# Design review: a minibinder against a glyoxalase family protein

A tryptophan stood out among the strand residues of this site, in the company of histidines and valines, with an arginine-bearing loop to one side. The target was a glyoxalase/bleomycin resistance/dioxygenase family protein from Alphaproteobacteria, and the design was a helical minibinder of 69 residues.

Target sequence: MKRLHVHVSVDDLAVSKAFYSALFGADPVVEKDDYAKWMVDDPRVNFAISRKQDRRSGLNHLGIQAEEEAELDALHAALGAANIATHTETCARCCYAESDKHWAVDPDGIVWETYRTMGSIAVYGEDRGEGVDPLVKPGGSVNLQREPTSAMDG

Starting binder sequence: GKEDEEMEAFLERLEEALERMRERKRRGELKKEDEHRFTEMLLEARAKFPGFDPAEFRELYRRMKRIMN

Modelled complex:
Amino acid sequence: MKRLHVHVSVDDLAVSKAFYSALFGADPVVEKDDYAKWMVDDPRVNFAISRKQDRRSGLNHLGIQAEEEAELDALHAALGAANIATHTETCARCCYAESDKHWAVDPDGIVWETYRTMGSIAVYGEDRGEGVDPLVKPGGSVNLQREPTSAMDG
Amino acid sequence: GKEDEEMEAFLERLEEALERMRERKRRGELKKEDEHRFTEMLLEARAKFPGFDPAEFRELYRRMKRIMN
Repeated sequence: MKRLHVHVSVDDLAVSKAFYSALFGADPVVEKDDYAKWMVDDPRVNFAISRKQDRRSGLNHLGIQAEEEAELDALHAALGAANIATHTETCARCCYAESDKHWAVDPDGIVWETYRTMGSIAVYGEDRGEGVDPLVKPGGSVNLQREPTSAMDG
Repeated sequence: GKEDEEMEAFLERLEEALERMRERKRRGELKKEDEHRFTEMLLEARAKFPGFDPAEFRELYRRMKRIMN
């Protein structure tokens, strides 16, 4: 089963965190100085916000988080069949969390990330300030990694 | 910092690619593959530099699309 991913760049993390926590009726599952993420079941969304000096607020990118390799492969094949350019990242040699992802651009310049997180979530650990995501995906081979790629997906 | 310098160098490469595309258009040689190549470069920059401004990404993409018109 797939989940919609939304990433919004914000000017004030605390203000936006309060807004989205109220909107979703839930606290973030990931909180960093410059990043927060909600994993919501209804609506089924992976929603992330981030702040960086000199970056304009607004939609950062959209995505589809796949749970299965076959789901991700089907998405990638569909884009290829439609002659849509993609950029693929595989992190098979990373010593941290692994994800496969395919980036695409819609006709109006909105970036889409289709991805699957294959690693475990860091249960403890050092925050590297780049939105480390403790998203748990059962069966991941990545143990308690400090920089799972799922955090960068948000 | 170092990331900023690398990103600026990559942005210069993107500008050069746009100029090459403009020249190819003037010569009647522009093809869909040129659009794909630039789109891949732009997506690579975004993946490599998480701080790459999405609004700047869209502006560069729109500039490329205007050349393709």

All structures and outcomes here were computed predictions, with no experimental check. Each candidate was built on, and compared with, the best design so far, called the incumbent.

## Helices 2 and 3 against the target's strands

The first candidate, E to R at position 56, was classed as neutral for predicted affinity. On binder helix 3, both side chains only grazed target R56, which probably explained why a charge reversal mattered so little. The starting design remained the incumbent.

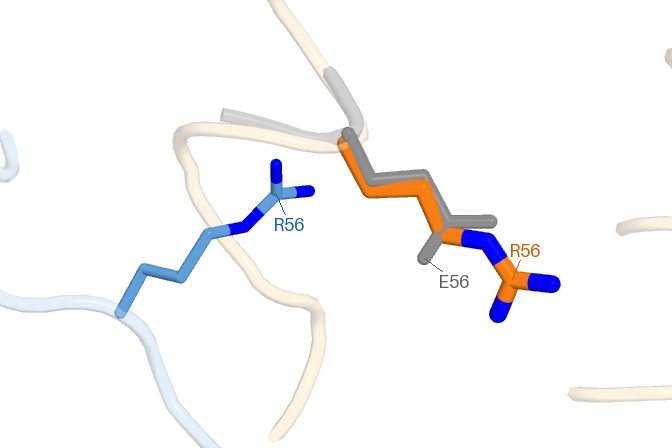
E to R at binder position 56 near target R56, with the old side chain gray, the new one orange and the target's residues blue. These views use one predicted model apiece and draw its polar contacts as dashes; the description keeps to bonds found in a majority of the models.

With Y changed to V at position 61, recognition of the target was expected to continue much as before. The helix 3 tyrosine had rested against target V105 and G109, whereas valine reached only G109. New contacts from binder R46 to target V111 and from binder F57 to target G109 may have compensated. Tyrosine was retained.

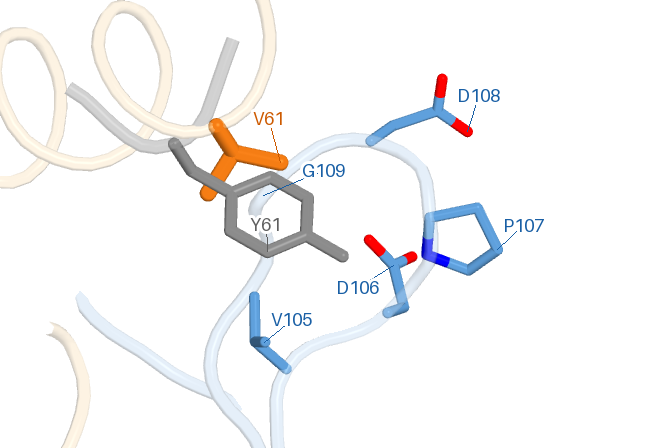
Y to V at binder position 61, with target V105, D106, P107, D108 and G109.

Changing L to E at position 43 severely compromised predicted affinity. From helix 2, leucine had nestled among target T86, H87, W103, A104 and V105, but the glutamate candidate could not be placed reliably. The cost of burying a charge on that patch was a likely cause, and the change was dropped.

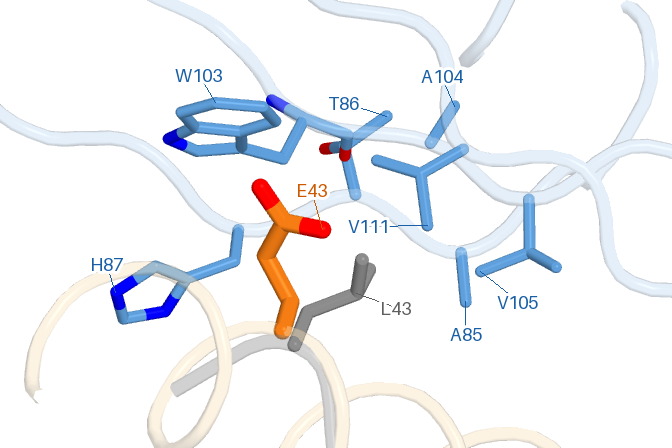
L to E at binder position 43, laid onto the earlier design's pose, with target residues including H87, W103 and V105.

The computed outcome of E to L at position 44 was essentially unchanged engagement. The helix 2 glutamate had leaned on target H87, while leucine found no lasting partner. Small gains and losses elsewhere may have balanced: binder Y61 reached target P107, for example, as binder L43 left target T86 and A104. The incumbent stood.

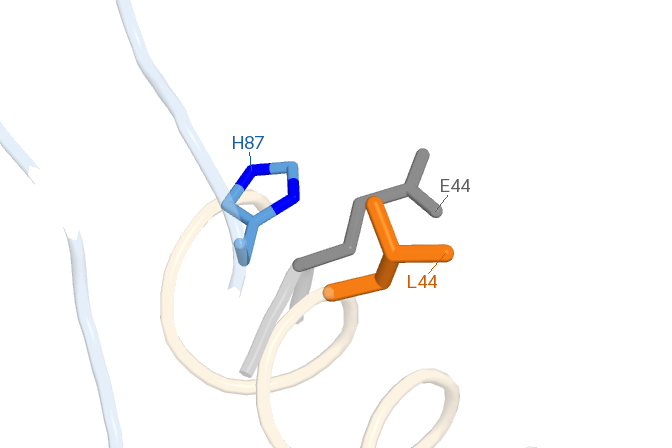
E to L at binder position 44, beside target H87.

A to N at position 47 fell into the affinity-neutral class in the predictions. Asparagine on helix 2 formed a hydrogen bond with target E89, which alanine had simply touched. The binder shifted, its E40 bonding to target H87 while its L43 lost target T86 and A104. The added polar contacts brought no net benefit, so alanine stayed.

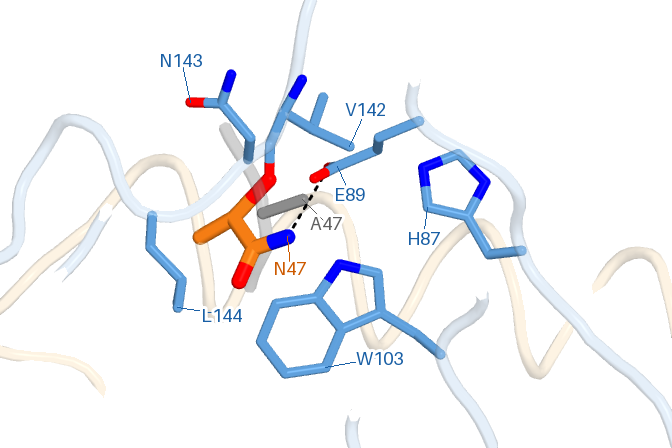
A to N at binder position 47, with target residues including H87, E89 and W103.

When L to Y at position 43 was combined with E to W at position 56, recognition was predicted to deteriorate. No dependable arrangement of the complex emerged. Tyrosine may have been too large or polar for the leucine's place beside target W103, but the tryptophan on helix 3 could not be cleared of blame. Neither change was kept.

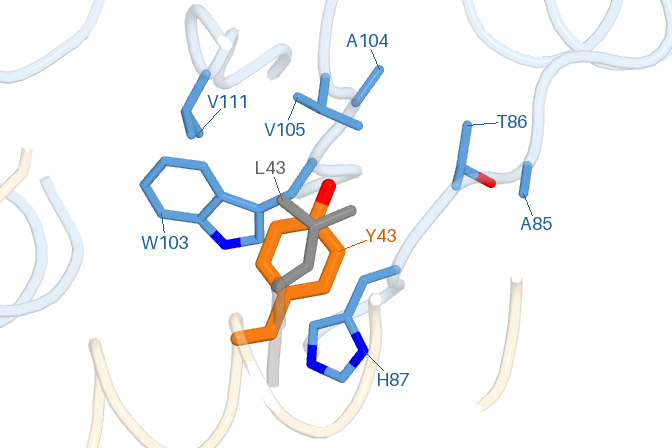
L to Y at binder position 43, with target residues including T86, H87, W103 and V105.

## The connecting loop and its flanking helices

Changing D to E at position 53 boosted predicted affinity. In the binder loop between helices 2 and 3, aspartate had formed a salt bridge with target R56. The longer glutamate paired with target R55 instead, despite approaching the like charge of target D54. Binder A47 also gained target W103, while a few other contacts lapsed. The extra reach may have suited the basic loop in this setting, and the candidate became the incumbent.

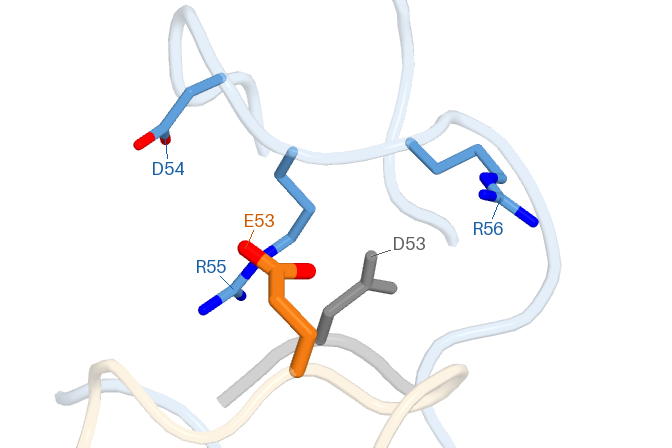
D to E at binder position 53, with target D54, R55 and R56.

The modelled outcome of R to A at position 46 together with P to A at position 54 was a loss of engagement. The helix 2 arginine had hydrogen-bonded to the side chain and backbone of target N60, and alanine there held no steady contact. At the start of helix 3, alanine touched target N60 as proline had. Emptying position 46 was a plausible cause, though losing proline's rigidity could also have mattered. Both changes were discarded.

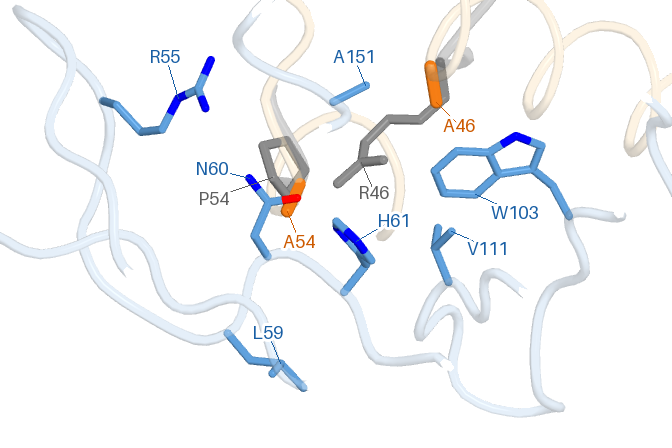
R to A at binder position 46 and P to A at position 54, with target residues including N60, H61 and W103.

R to I at position 58 was classed as strongly affinity-reducing in the predictions. The helix 3 arginine had lain against target G109, and with isoleucine the binder's placement became uncertain. That modest contact did not explain so large a loss. Arginine stayed.

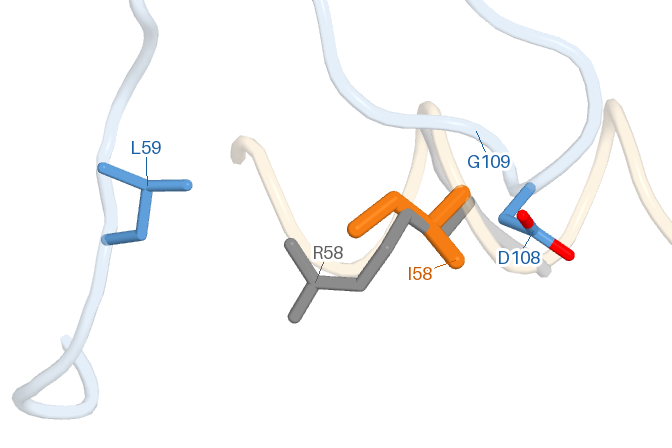
R to I at binder position 58, laid onto the earlier design's pose, with target L59, D108 and G109.

Once F was changed to L at position 57, modelled recognition deteriorated. Leucine on helix 3 still met target V105 and V111, but contacts along helix 2 rearranged, including the loss of target W103 by binder A47. The larger, flat ring probably filled the space over the valines better, and it was retained.

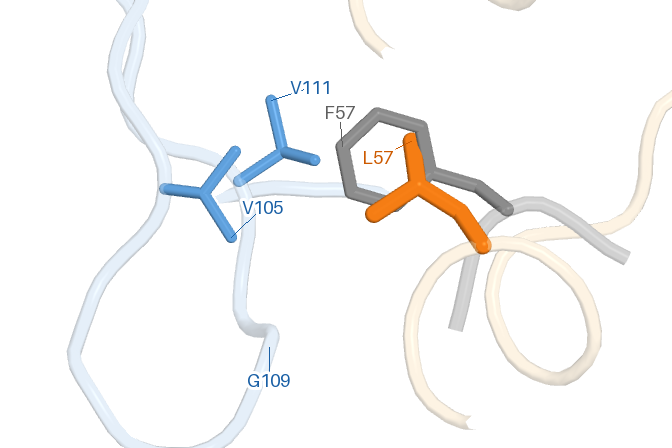
F to L at binder position 57, against target V105 and V111.

## Both ends of the helix 2 contact surface

Pairing T to I at position 39 with P to H at position 50 raised predicted affinity. Isoleucine on helix 2 sat against target A85, as threonine had. In the binder loop, histidine preserved a backbone hydrogen bond to target R55 and added contact with target T149. Binder Y61 also gained a hydrogen bond to the backbone of target D106 and contact with target P107 and D108. This comparison could not divide the credit, and both changes entered the incumbent.

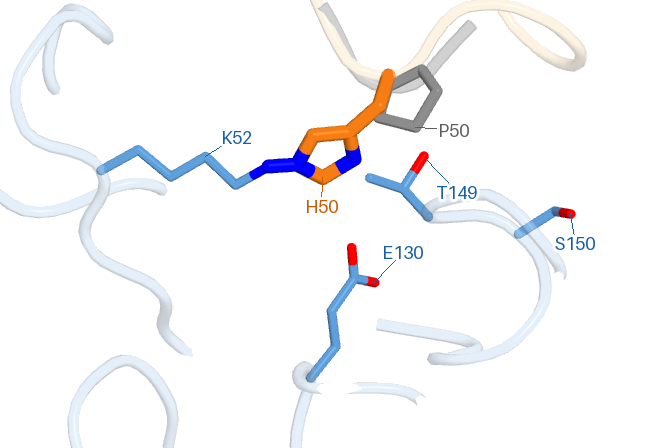
P to H at binder position 50, with target K52, E130, T149 and S150.

For predicted engagement, the result of E to H at position 53 was a loss. The salt bridge to target R55 gave way to contact with target R56 and a hydrogen bond to its backbone, and binder R58 came away from target G109. An acidic side chain seemed better suited to the neighbouring arginines, so glutamate remained.

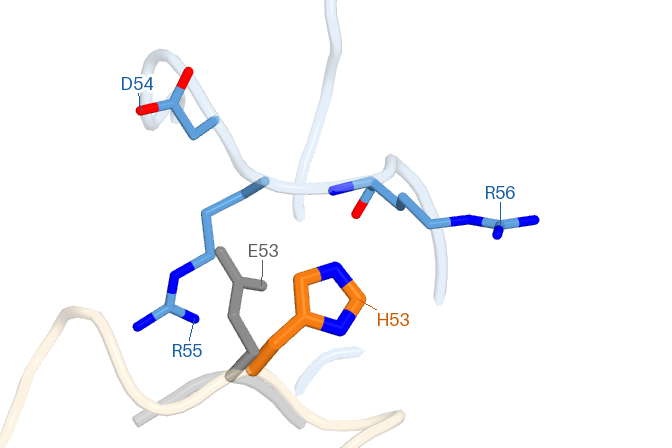
E to H at binder position 53, with target D54, R55 and R56.

H to K at position 36 was classed as neutral for computed affinity. The helix 2 histidine had touched target N83 and A85 and bonded to the N83 backbone. Lysine also hydrogen-bonded to target N83 and touched A85, apparently serving much the same role, although binder L43 lost target H87. The change was not carried forward.

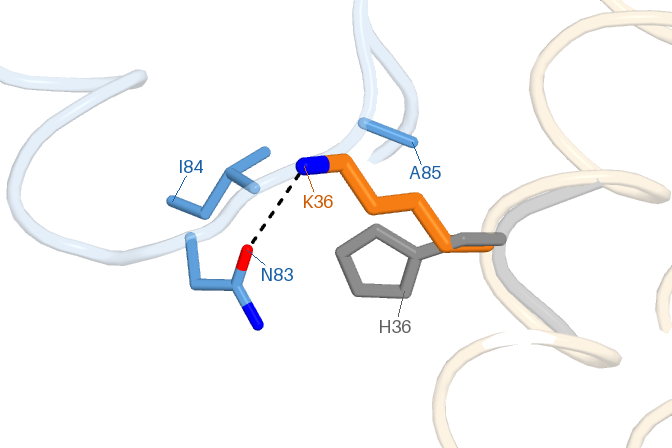
H to K at binder position 36, with target N83, I84 and A85.

With E changed to Y at position 40, recognition was expected to deteriorate sharply. The helix 2 glutamate had merely brushed target A85 and T86. Tyrosine settled against target H87 and binder I39 reached target V105, while binder E53 lost its salt bridge to target R55. The ring may have disturbed how the helix sat, though the contacts did not account for the size of the loss. The incumbent held.

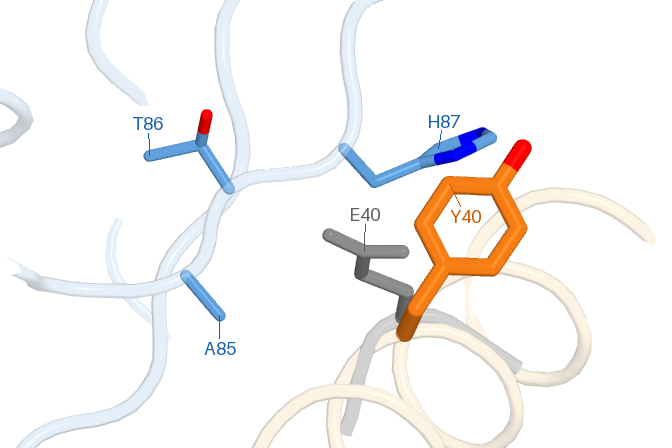
E to Y at binder position 40, with target A85, T86 and H87.

## The arginine loop and the strands beside it

Reverting H to P at position 50 compromised predicted affinity. The backbone hydrogen bond to target R55 survived, but the contact with target T149 disappeared. Because binder I39 stayed in place, this candidate isolated a contribution from histidine, perhaps through its reach or its effect on the loop's shape. Histidine was kept.

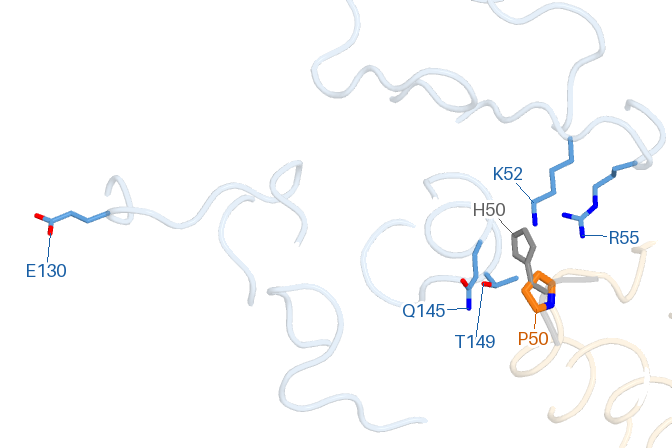
H to P at binder position 50, with target residues including K52, R55 and T149.

The outcome of E to D at position 53 was little change in modelled engagement. Aspartate touched target R55 without the salt bridge, while binder R46, P54 and A55 gained contact with target W103, R55 and R56 respectively. Glutamate's earlier advantage therefore appeared to depend on the surrounding sequence, with the negative charge mattering more than a particular pairing. Glutamate remained in the incumbent.

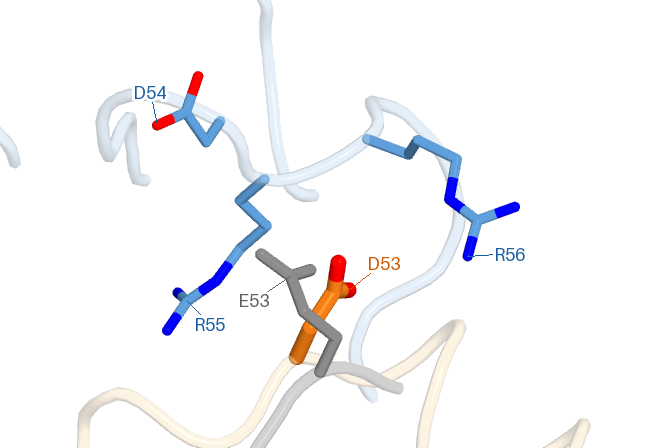
E to D at binder position 53, with target D54, R55 and R56.

R to F at position 46 was classed as strongly affinity-enhancing in the predictions. Arginine had hydrogen-bonded from helix 2 to target N60 and H61. Phenylalanine lay against both and also against target W103 and V111. Covering this partly aromatic, nonpolar surface was probably worth more than the hydrogen bonds, even though binder E53 lost its salt bridge and binder Y61 left target D108. The candidate became the incumbent.

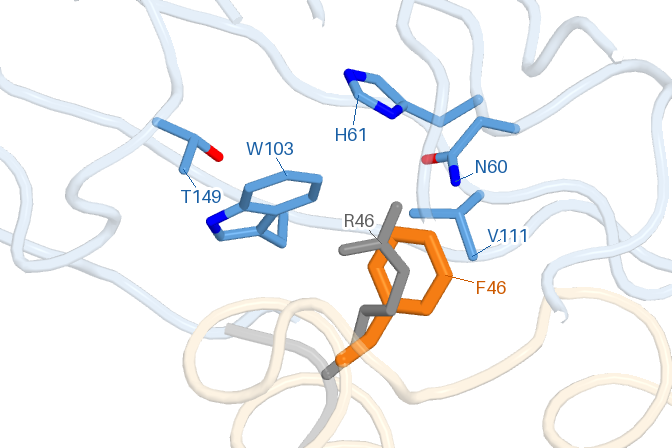
R to F at binder position 46, with target N60, H61, W103, V111 and T149.

## The interface as a whole

The best design carried T to I at position 39, R to F at position 46, P to H at position 50 and D to E at position 53. Its predicted binding was far better than that of the starting design, and its interface was modelled with confidence.

Final binder sequence: GKEDEEMEAFLERLEEALERMRERKRRGELKKEDEHRFIEMLLEAFAKFHGFEPAEFRELYRRMKRIMN

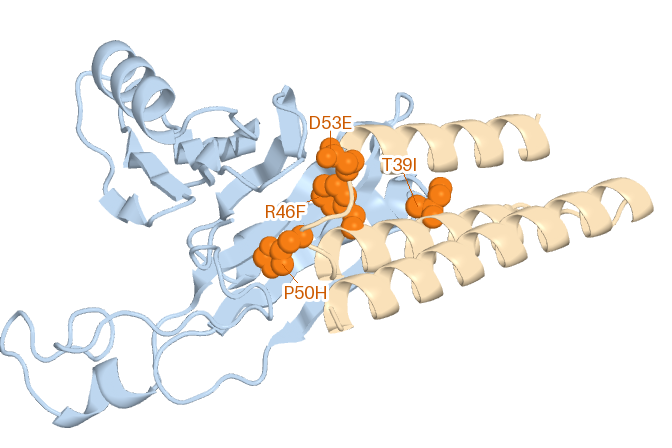
The final complex, with the target pale blue, the binder pale orange and the side chains that differ from the start as orange spheres.

The predictions favored a nonpolar centre over the target's strands: binder L43 against target H87 and W103, binder F46 across target N60, H61, W103 and V111, and binder F57 over target V105 and V111. Around it, they favored histidine over proline at binder position 50, either acidic residue at 53 beside the target's arginines, and arginine at 58 against target G109. Isoleucine at 39 was compatible, though its own benefit was never isolated. Binder positions 36, 44, 47, 56 and 61 each tolerated the single change tried there alone.

The changes the predictions disfavored most were glutamate at binder position 43, tyrosine at 40 and isoleucine at 58. Leucine at 57 and histidine at 53 also fared worse, as did tyrosine at 43 paired with tryptophan at 56, and alanine at both 46 and 54. Overall, they favored well-fitted leucine and phenylalanine side chains around target W103 and the nearby valines, with charged residues kept to the rim.